The target is a hypervirulence associated protein containing a TUDOR domain, from the Pseudomonas syringae group. Its site consists mostly of loops, with a little strand and helix, and the binder is an antibody Fv.

Target sequence: MTTAFKVGDAVRWNSEAGEIHGKVTKVHVKDVEFMGKQRPASKDEPQFEVKSDKTGHLAMHHAEALKRA

Starting design: VH: EVQLVESGGGLVQPGGSLRLSCAASGFTLSDGITNWVRQAPGKGLEWVGEIIISTLFETTHYAESVKGRFTISRDDSKNSLYLQMNSLKTEDTAVYYCARRPPRIGGKRIPGYNKAPWGQGTTVTVSS VL: DIVMTQTPLSLSVTPGQPASISCKSSQSVVDSKGFNKLNWVLQKPGQSPQRLIYEASNRDSGVPDRFSGSGSGTDFTLKISRVEAEDVGVYYCMQDYGDNTFGQGTKLEIK

The two are predicted to dock like this:
């Protein structure tokens, strides 16, 4: 059984530079401004703020774009 | 039959701890939101906290009045949730309910998936 | 927190007559998909609460069609077209857009 993603979990996702490894830092369940853009989020469709292990750069993705590391 | 049943209420002194249970039957807790809601004697309903669960994620949120003192957890093997209450105050005296909010993407053919039951409640009394 | 304000707080109705309860939120409870995250909950005397209406206007299964919800944004109304004795209890509006909050409740009585 796959464990659900939580803050602190190690995850991976795709970028233009290839697969990135990092950690979930926040879960957003309401609309949020992220890097100057309004990002839609809800309790049914949350957005995950993630941080790259290598660069420390932040990104935001729905759960479907994340994979467990 | 879709059902939630709370248990674990009782009498406790201020500063004490108590763990409540919310057992689900007729559906699994693996998808949806479960809320803890309390009602002080003679008063209205007050939200305590939530756990949001899907196959992909899990997150919890708490009312400011209980944040840092109460923790929601789950035990999938028992299809149950727990409310761990620490540093209890007389203001925490209430009947405690668990209540389901089904996922908005309803219409799945799983029995009970779209139901929003409330439990019968369990009484917590915090008194010296 | 989003403050939910109900009016009236008490309502006494002759059987067969309509009833209307207002609920106002201190800020919008509309999500990014356009859904009003507003619920109506009834607690009958001596019973646990039960949800009647979700997303402002959708009746839960088994809820009679004399109950209707309407409104959007910050202003919401629950109407009962013909009050029956079984409708007595306390009605709460509740938003689940953010950290949930309840209105104060409206006690419905038969006179």
């Amino acid at each position: 059984m796959t464990t659900a993603f939580k803050v602190g979990d190690a995850v991976r996702w795709n970028s233009e530079a290839g697969e990135i490894h990092g950690k979930v830092t926040k879960v957003h369940v309401k609309d949020v401004e992220f890097m100057g853009k309004q990002r839609p989020a809800s309790k049914d469709e949350p957005q995950f703020e993630v941080k790259s292990d290598k660069t420390g750069h932040l990104a935001m993705h729905h759960a479907e774009a994340l994979k467990r590391a | 039959e879709v059902q939630l049943v709370e248990s674990g209420g009782g009498l406790v002194q201020p500063g004490g701890s108590l763990r409540l249970s919310c057992a689900a039957s007729g559906f699994t807790l693996s998808d949806g939101i479960t809320n803890w809601v309390r009602q002080a004697p003679g008063k209205g309903l007050e939200w305590v906290g939530e756990i949001i669960i899907s196959t992909l994620f899990e997150t919890t949120h708490y009312a400011e009045s209980v944040k840092g003192r109460f923790t929601i957890s789950r035990d999938d093997s028992k299809n149950s949730l727990y409310l761990q209450m620490n540093s209890l105050k007389t203001e925490d005296t209430a009947v405690y309910y668990c209540a389901r909010r089904p996922p908005r993407i309803g219409g799945k053919r799983i029995p009970g998936y779209n139901k929003a039951p409330w439990g019968q409640g369990t009484t917590v009394t915090v008194s010296s | 927190d989003i403050v939910m304000t109900q009016t009236p707080l008490s309502l006494s109705v002759t059987p067969g007559q309509p009833a209307s309860i207002s609920c106002k939120s201190s800020q919008s409870v509309v999500d990014s998909k356009g859904f009003n995250k507003l619920n109506w909950v009834l607690q009958k005397p001596g019973q646990s609460p039960q949800r009647l209406i979700y997303e402002a206007s959708n009746r839960d299964s088994g809820v009679p069609d004399r109950f209707s919800g309407s409104g959007s944004g910050t202003d919401f109304t629950l109407k009962i077209s013909r009050v029956e004795a079984e409708d007595v209890g306390v009605y709460y509006c509740m938003q689940d857009y953010g950290d949930n909050t309840f209105g104060q409740g409206t006690k419905l009585e038969i006179k």

Every structure and outcome here is a computed view of the interface, and none comes from the bench. Numbering runs sequentially along each chain, and VH and VL mark the binder's residues.

At the start, target Lys43 lies against VH Ile33 and Ile52, forms a salt bridge with VH Glu50, and hydrogen-bonds to VL Asp96, Gly98 and Asn100. Beside it, target Asp44 pairs with VH Arg101 and Arg104, and target Glu45 with VL Lys33. CDR-H2 also runs along the backbone of target Phe5. This design is our first running best.

## VL position 96

VL Asp96, in CDR-L3, bonds to target Lys43 through its backbone. What happens to binding with serine in place of Asp96?

Binding probably stays level, so we keep the starting design. Serine makes the same hydrogen bond, which presumably asks little of the side chain.

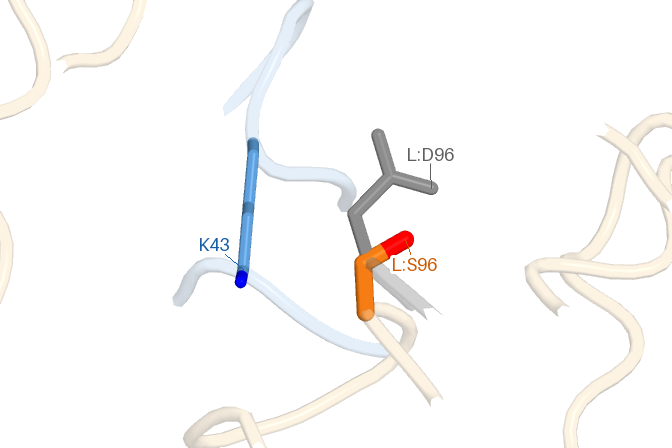
Serine (orange) in place of VL Asp96 (gray), with target Lys43 in blue. Throughout, dashed lines are the polar contacts of just the one model drawn; only those that persist from model to model count as bonds in the text.

## VH positions 33 and 56

Take leucine in place of VH Ile33, which rests against target Lys43, and threonine in place of VH Leu56, which touches target Ala63 and Glu64 and bonds to the Phe5 backbone. Would you call this candidate a gain, a loss or neutral?

Neutral, by prediction, and neither mutation is kept. VH Leu33 still meets target Lys43, while VH Thr56 retains only the backbone bond. Elsewhere, VH Glu50 loses its packing against target Lys43, and VL Tyr97 gains a bond to the backbone of target Asp31. These changes may offset one another.

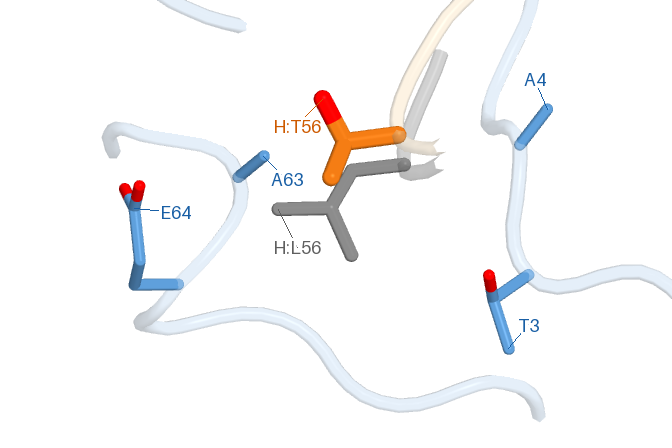
Threonine in place of VH Leu56, with target Thr3, Ala4, Ala63 and Glu64.

## VL position 97

VL Tyr97 leans on target Lys30. Can anyone tell me whether lysine in place of Tyr97 gains or loses affinity?

Neither, in the prediction, and tyrosine stays. The lysine only grazes the target, and VH Glu50 loses packing against target Lys43. Perhaps CDR-L1 compensates: VL Ser32 now bonds to the backbone of target Ala41, and VL Lys33 settles against target Glu45.

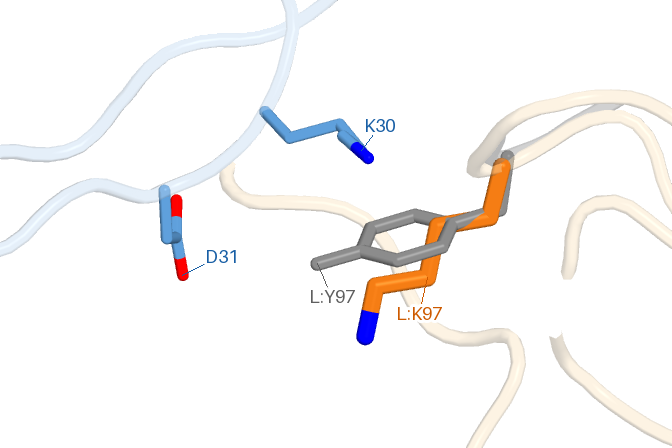
Lysine in place of VL Tyr97, with target Lys30 and Asp31.

## VH position 111 and VL position 33

Consider tyrosine in place of VH Pro111, which has no lasting target contact, and arginine in place of VL Lys33, the partner of target Glu45. In which direction does affinity shift?

In neither; predicted affinity is about unchanged, and both mutations are left behind. The tyrosine finds no stable partner, and arginine keeps the salt bridge, suggesting that either positive side chain serves.

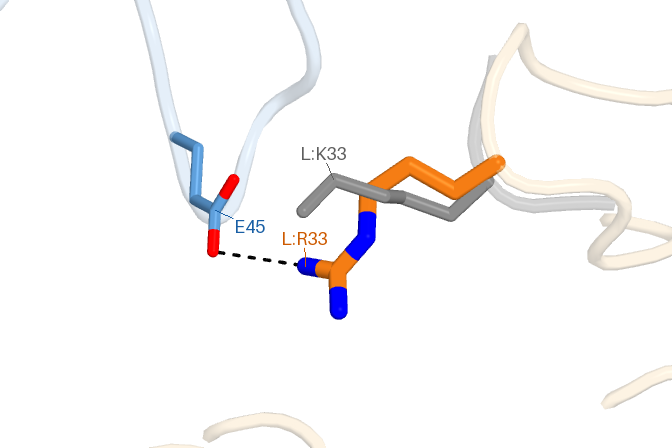
Arginine in place of VL Lys33, with target Glu45.

## VH position 56

Recall that VH Leu56 lies against the target's helical Ala63 and Glu64. Briefly, what effect do you expect from histidine in place of Leu56?

No real effect on binding is expected, and leucine remains. Histidine loses target Glu64 but still touches Ala63 and bonds to Phe5, which appears to be enough here.

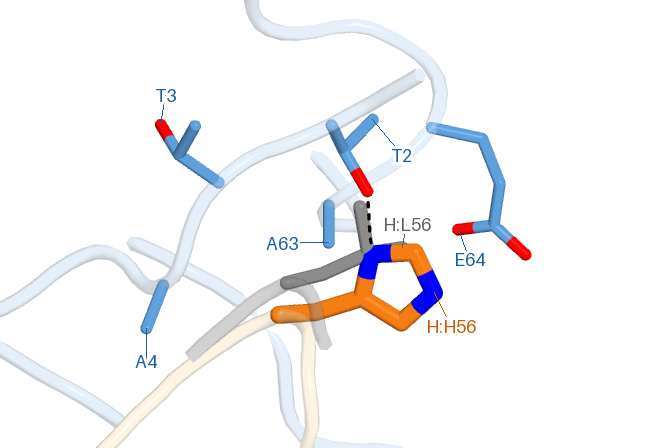
Histidine in place of VH Leu56, with target Thr2, Thr3, Ala4, Ala63 and Glu64.

## VH position 54

VH Ser54, in CDR-H2, just brushes target Ala4. Does arginine in place of Ser54 sacrifice binding strength?

No, modelled strength is preserved, though without a gain we keep serine. Arginine skims target Ala4 and Asp44 but forms no salt bridge, so it probably adds little.

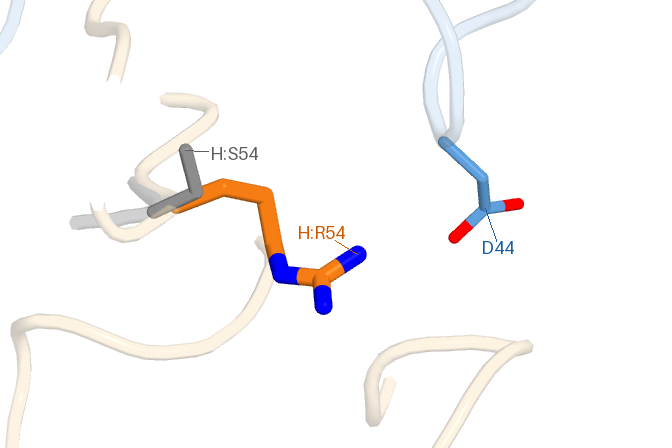
Arginine in place of VH Ser54, with target Asp44.

## VH position 104 and VL position 98

VH Arg104 holds target Asp44 by a salt bridge, packing and a backbone hydrogen bond, while the backbone of VL Gly98 bonds to target Lys43. What becomes of binding with isoleucine in place of each?

Binding probably deteriorates, and the candidate is set aside. No reliable arrangement of the complex emerges, so we cannot inspect new contacts. Isoleucine cannot pair with an acid, and it may crowd a spot suited to glycine, but either mutation could be responsible.

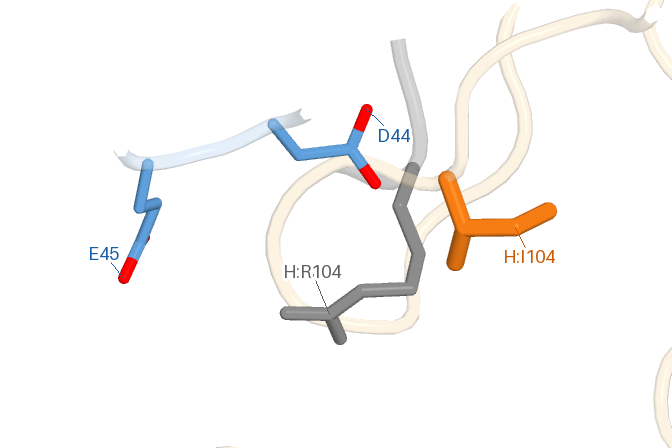
Isoleucine in place of VH Arg104, with target Asp44 and Glu45.

## VH position 52

VH Ile52 presses against target Lys43. Valine in place of Ile52 removes a single carbon: gain, loss or neutral?

A predicted loss, so isoleucine stays. The binder's placement becomes uncertain. One inference is that the extra carbon helps enclose the hydrocarbon stem of target Lys43.

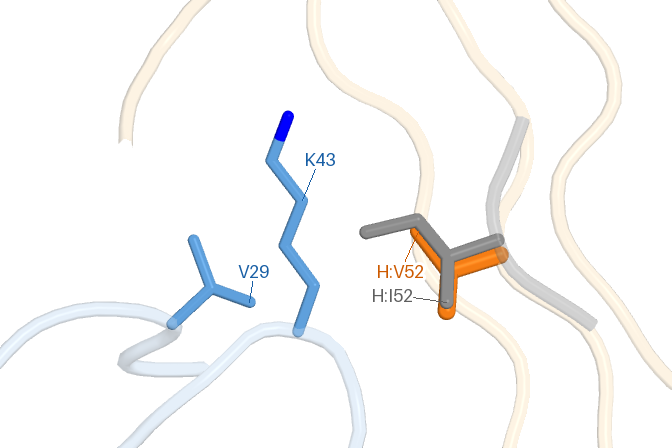
Valine in place of VH Ile52, with target Val29 and Lys43.

## VH position 55

VH Thr55 makes only glancing contact with target Ala4. Who can say whether arginine in place of Thr55 loses or gains affinity against the running best?

It gains predicted affinity and becomes the running best. Arginine also merely grazes target Ala4, so the contacts do not explain the improvement.

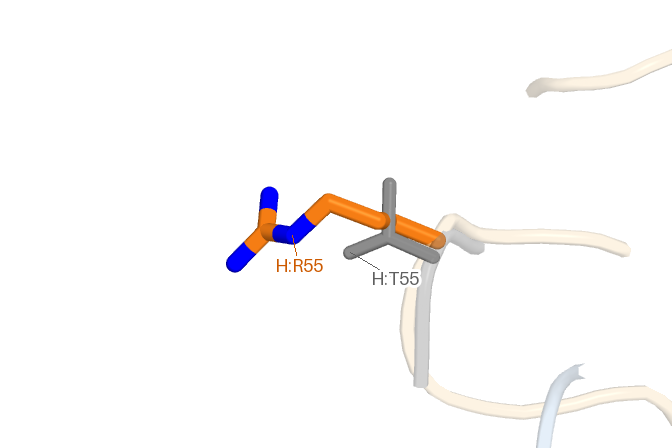
Arginine in place of VH Thr55, with no target residue near enough to be drawn.

## VH position 56 and VL position 97

Now put phenylalanine in place of VH Leu56, beside target Ala63 and Glu64, and alanine in place of VL Tyr97, which currently touches target Lys30 and bonds to the Asp31 backbone. Which way does affinity move?

Downward, by prediction, and neither mutation is carried forward. The complex cannot be modelled with confidence. The ring may be too bulky, or alanine may give up useful contact, but both positions have tolerated other residues and we cannot divide the blame.

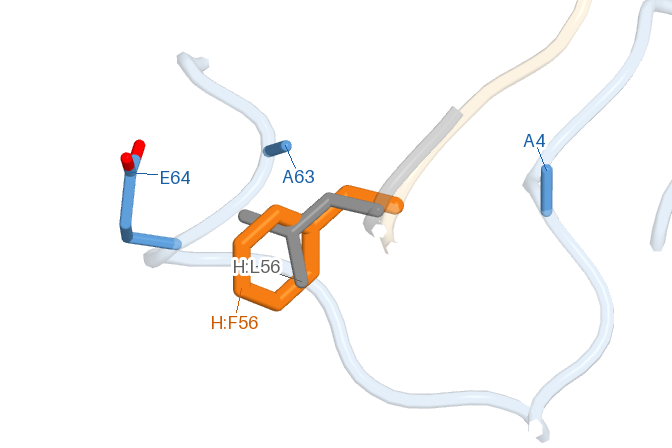
Phenylalanine in place of VH Leu56, with target Ala4, Ala63 and Glu64.

## VH position 105

In the running best, VH Ile105 of CDR-H3 lies against target Glu45. What should we expect from arginine in place of Ile105?

It is expected to enhance binding, and it joins VH Arg55 in the running best. The new arginine gives up that packing and only brushes target Asp44. A positive charge plausibly suits these acidic neighbours better than a hydrocarbon does, although no salt bridge appears to support the idea.

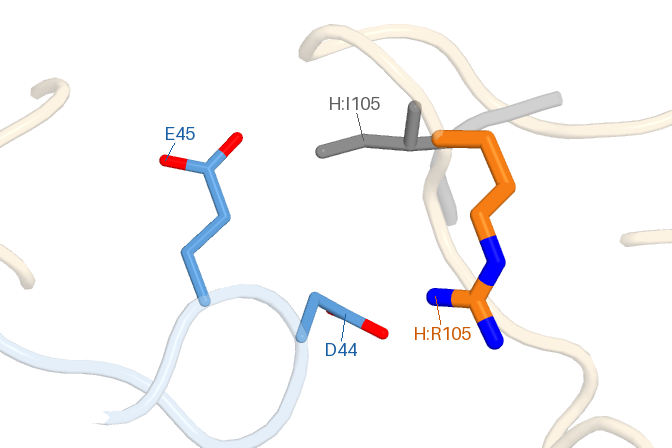
Arginine in place of VH Ile105, with target Asp44 and Glu45.

## VH position 50

VH Glu50 both packs against target Lys43 and pairs with its charge. Does threonine in place of Glu50 cost binding strength?

No, computed strength holds about level, and the running best keeps glutamate. Threonine has no consistent contact, and VL Asn100 loses its bond to target Lys43. However, VL Asp96 takes up a salt bridge with that lysine, which may compensate, and VL Tyr97 gains packing against target Asp31.

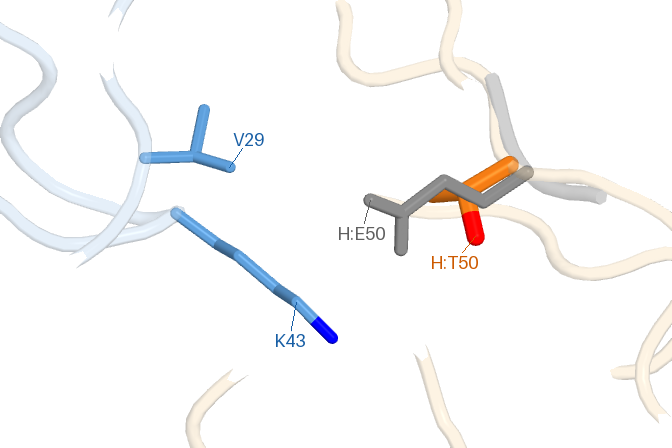
Threonine in place of VH Glu50, with target Val29 and Lys43.

## VH position 56 again

VH Leu56 still touches target Ala63 and Glu64 and bonds to Phe5. What happens to binding when threonine in place of Leu56 is the only mutation?

Binding probably weakens, so leucine is retained. The backbone bond survives while the packing against the helix disappears, a likely source of the loss. Threonine is tolerated alongside VH Leu33 in the starting design, so its cost seems to depend on the rest of the binder.

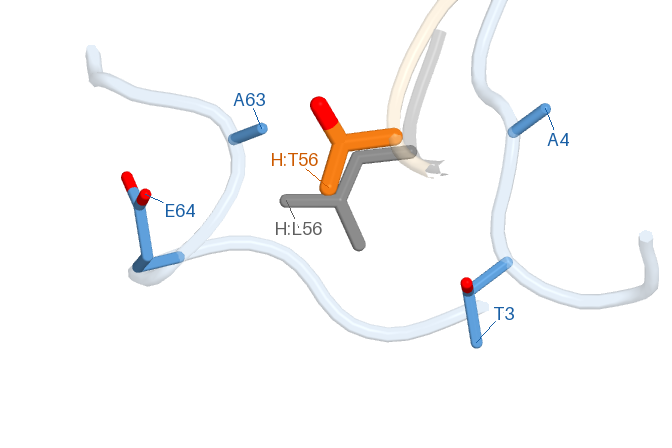
Threonine in place of VH Leu56, shown with target Thr3, Ala4, Ala63 and Glu64.

## VL position 33

VL Lys33 still pairs with target Glu45. How would you class arginine in place of Lys33 on its own: gain, loss or neutral?

The prediction is neutral, and lysine stays. The salt bridge persists, again suggesting that the two positive residues are interchangeable here.

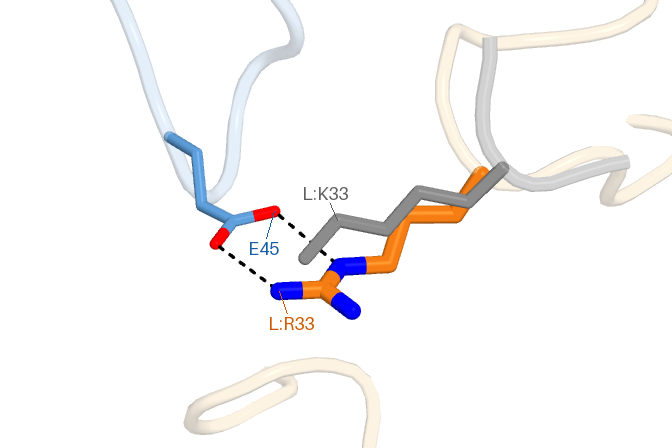
Arginine in place of VL Lys33, shown with target Glu45.

## VH position 55 again

VH Arg55 now skims target Thr3 and Ala4. Could you tell me whether threonine in place of Arg55, restoring the starting residue, loses or gains affinity?

Neither is predicted, and arginine remains. The threonine's backbone bonds to target Thr3. That bond, or the presence of VH Arg105, may be why the earlier advantage of VH Arg55 no longer shows.

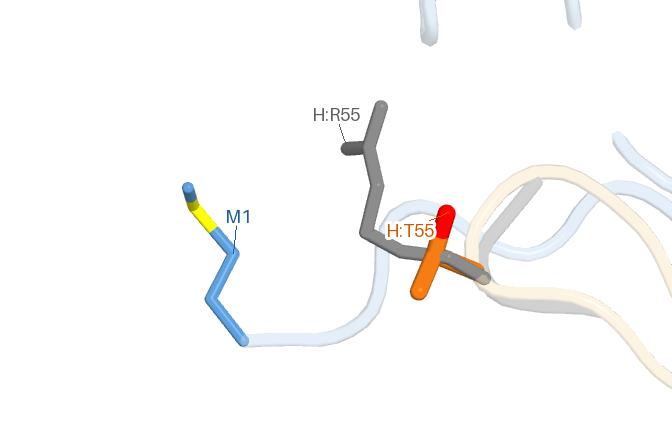
Threonine in place of VH Arg55, with target Met1.

## VH positions 58 and 105

Take tryptophan in place of VH Glu58, which bonds backbone to backbone with target Phe5, and tyrosine in place of VH Arg105, which grazes target Asp44. Where does affinity go?

Sharply downward, in the prediction, and both mutations are dropped. There is no trustworthy placement to examine. Two large rings may be hard to accommodate, and a positive charge near the target's acids is gone, but this candidate cannot separate those explanations.

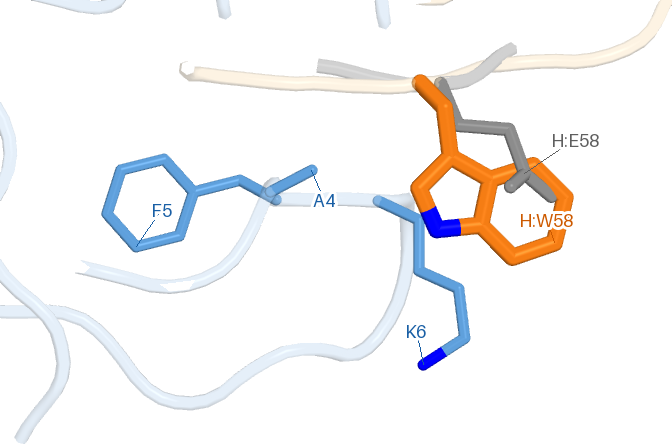
Tryptophan in place of VH Glu58, with target Ala4, Phe5 and Lys6.

## VH position 55 and VL position 37

VH Arg55 lightly touches target Thr3 and Ala4, and VL Lys37, in CDR-L1, has no lasting target contact. What effect do you expect from lysine in place of Arg55 together with histidine in place of Lys37?

The pair is expected to enhance binding, and both are kept. VH Lys55 only brushes target Ala4, and VL His37 has no stable partner. Meanwhile VL Ser32 leaves target Pro40 and hydrogen-bonds to target Asp31 through both backbone and side chain. A shift in CDR-L1 may therefore underlie the gain, though neither mutation can claim it alone.

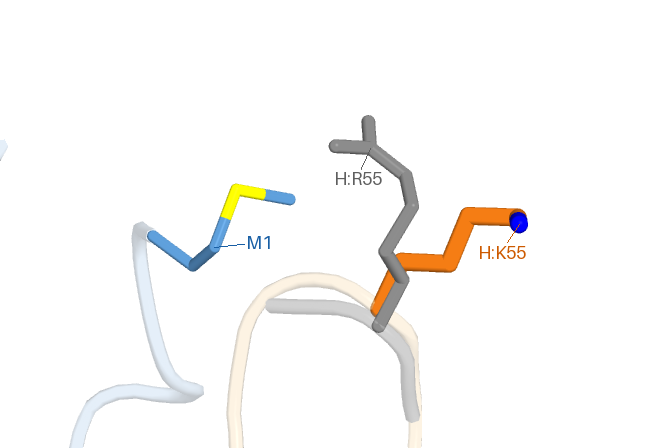
Lysine in place of VH Arg55, with target Met1.

## What this target asks of a binder

The overall best design carries VH Lys55, VH Arg105 and VL His37. It is predicted to bind far better than the start, and its interface is modelled with confidence.

Its sequence: VH: EVQLVESGGGLVQPGGSLRLSCAASGFTLSDGITNWVRQAPGKGLEWVGEIIISKLFETTHYAESVKGRFTISRDDSKNSLYLQMNSLKTEDTAVYYCARRPPRRGGKRIPGYNKAPWGQGTTVTVSS VL: DIVMTQTPLSLSVTPGQPASISCKSSQSVVDSKGFNHLNWVLQKPGQSPQRLIYEASNRDSGVPDRFSGSGSGTDFTLKISRVEAEDVGVYYCMQDYGDNTFGQGTKLEIK

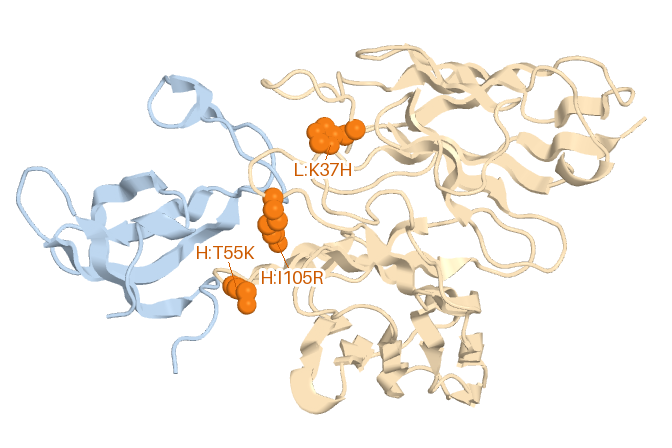
The whole final complex, with the target pale blue, the binder pale orange and the side chains that differ from the start as orange spheres.

The predictions favor a pocket around target Lys43, with aliphatic walls at VH 33 and 52, hydrogen bonds from CDR-L3, and an acidic partner, whether VH Glu50 or apparently VL Asp96. Near target Asp44 and Glu45 they favor positive side chains: arginine at VH 101, 104 and 105, and lysine or arginine at VL 33.

Along CDR-H2, the favored design keeps the backbone bonds from VH 56 and 58 to target Phe5, with leucine at VH 56 reaching the helix; histidine also serves in the starting design. VH Phe57 lies against target Pro46 and Phe48, and VH Thr59 and His61 meet target Val27 and Val29, though no candidate tests those positions. The hydroxyl-bearing VL Ser32 and Tyr97 bond to target Asp31. At the rim, VH Lys55 and VL His37 are favored as a pair.

The predictions argue against valine at VH 52 and against threonine alone at VH 56. They also disfavor three combinations, judged only as pairs: isoleucines at VH 104 and VL 98, phenylalanine at VH 56 with alanine at VL 97, and, most strongly, tryptophan at VH 58 with tyrosine at VH 105.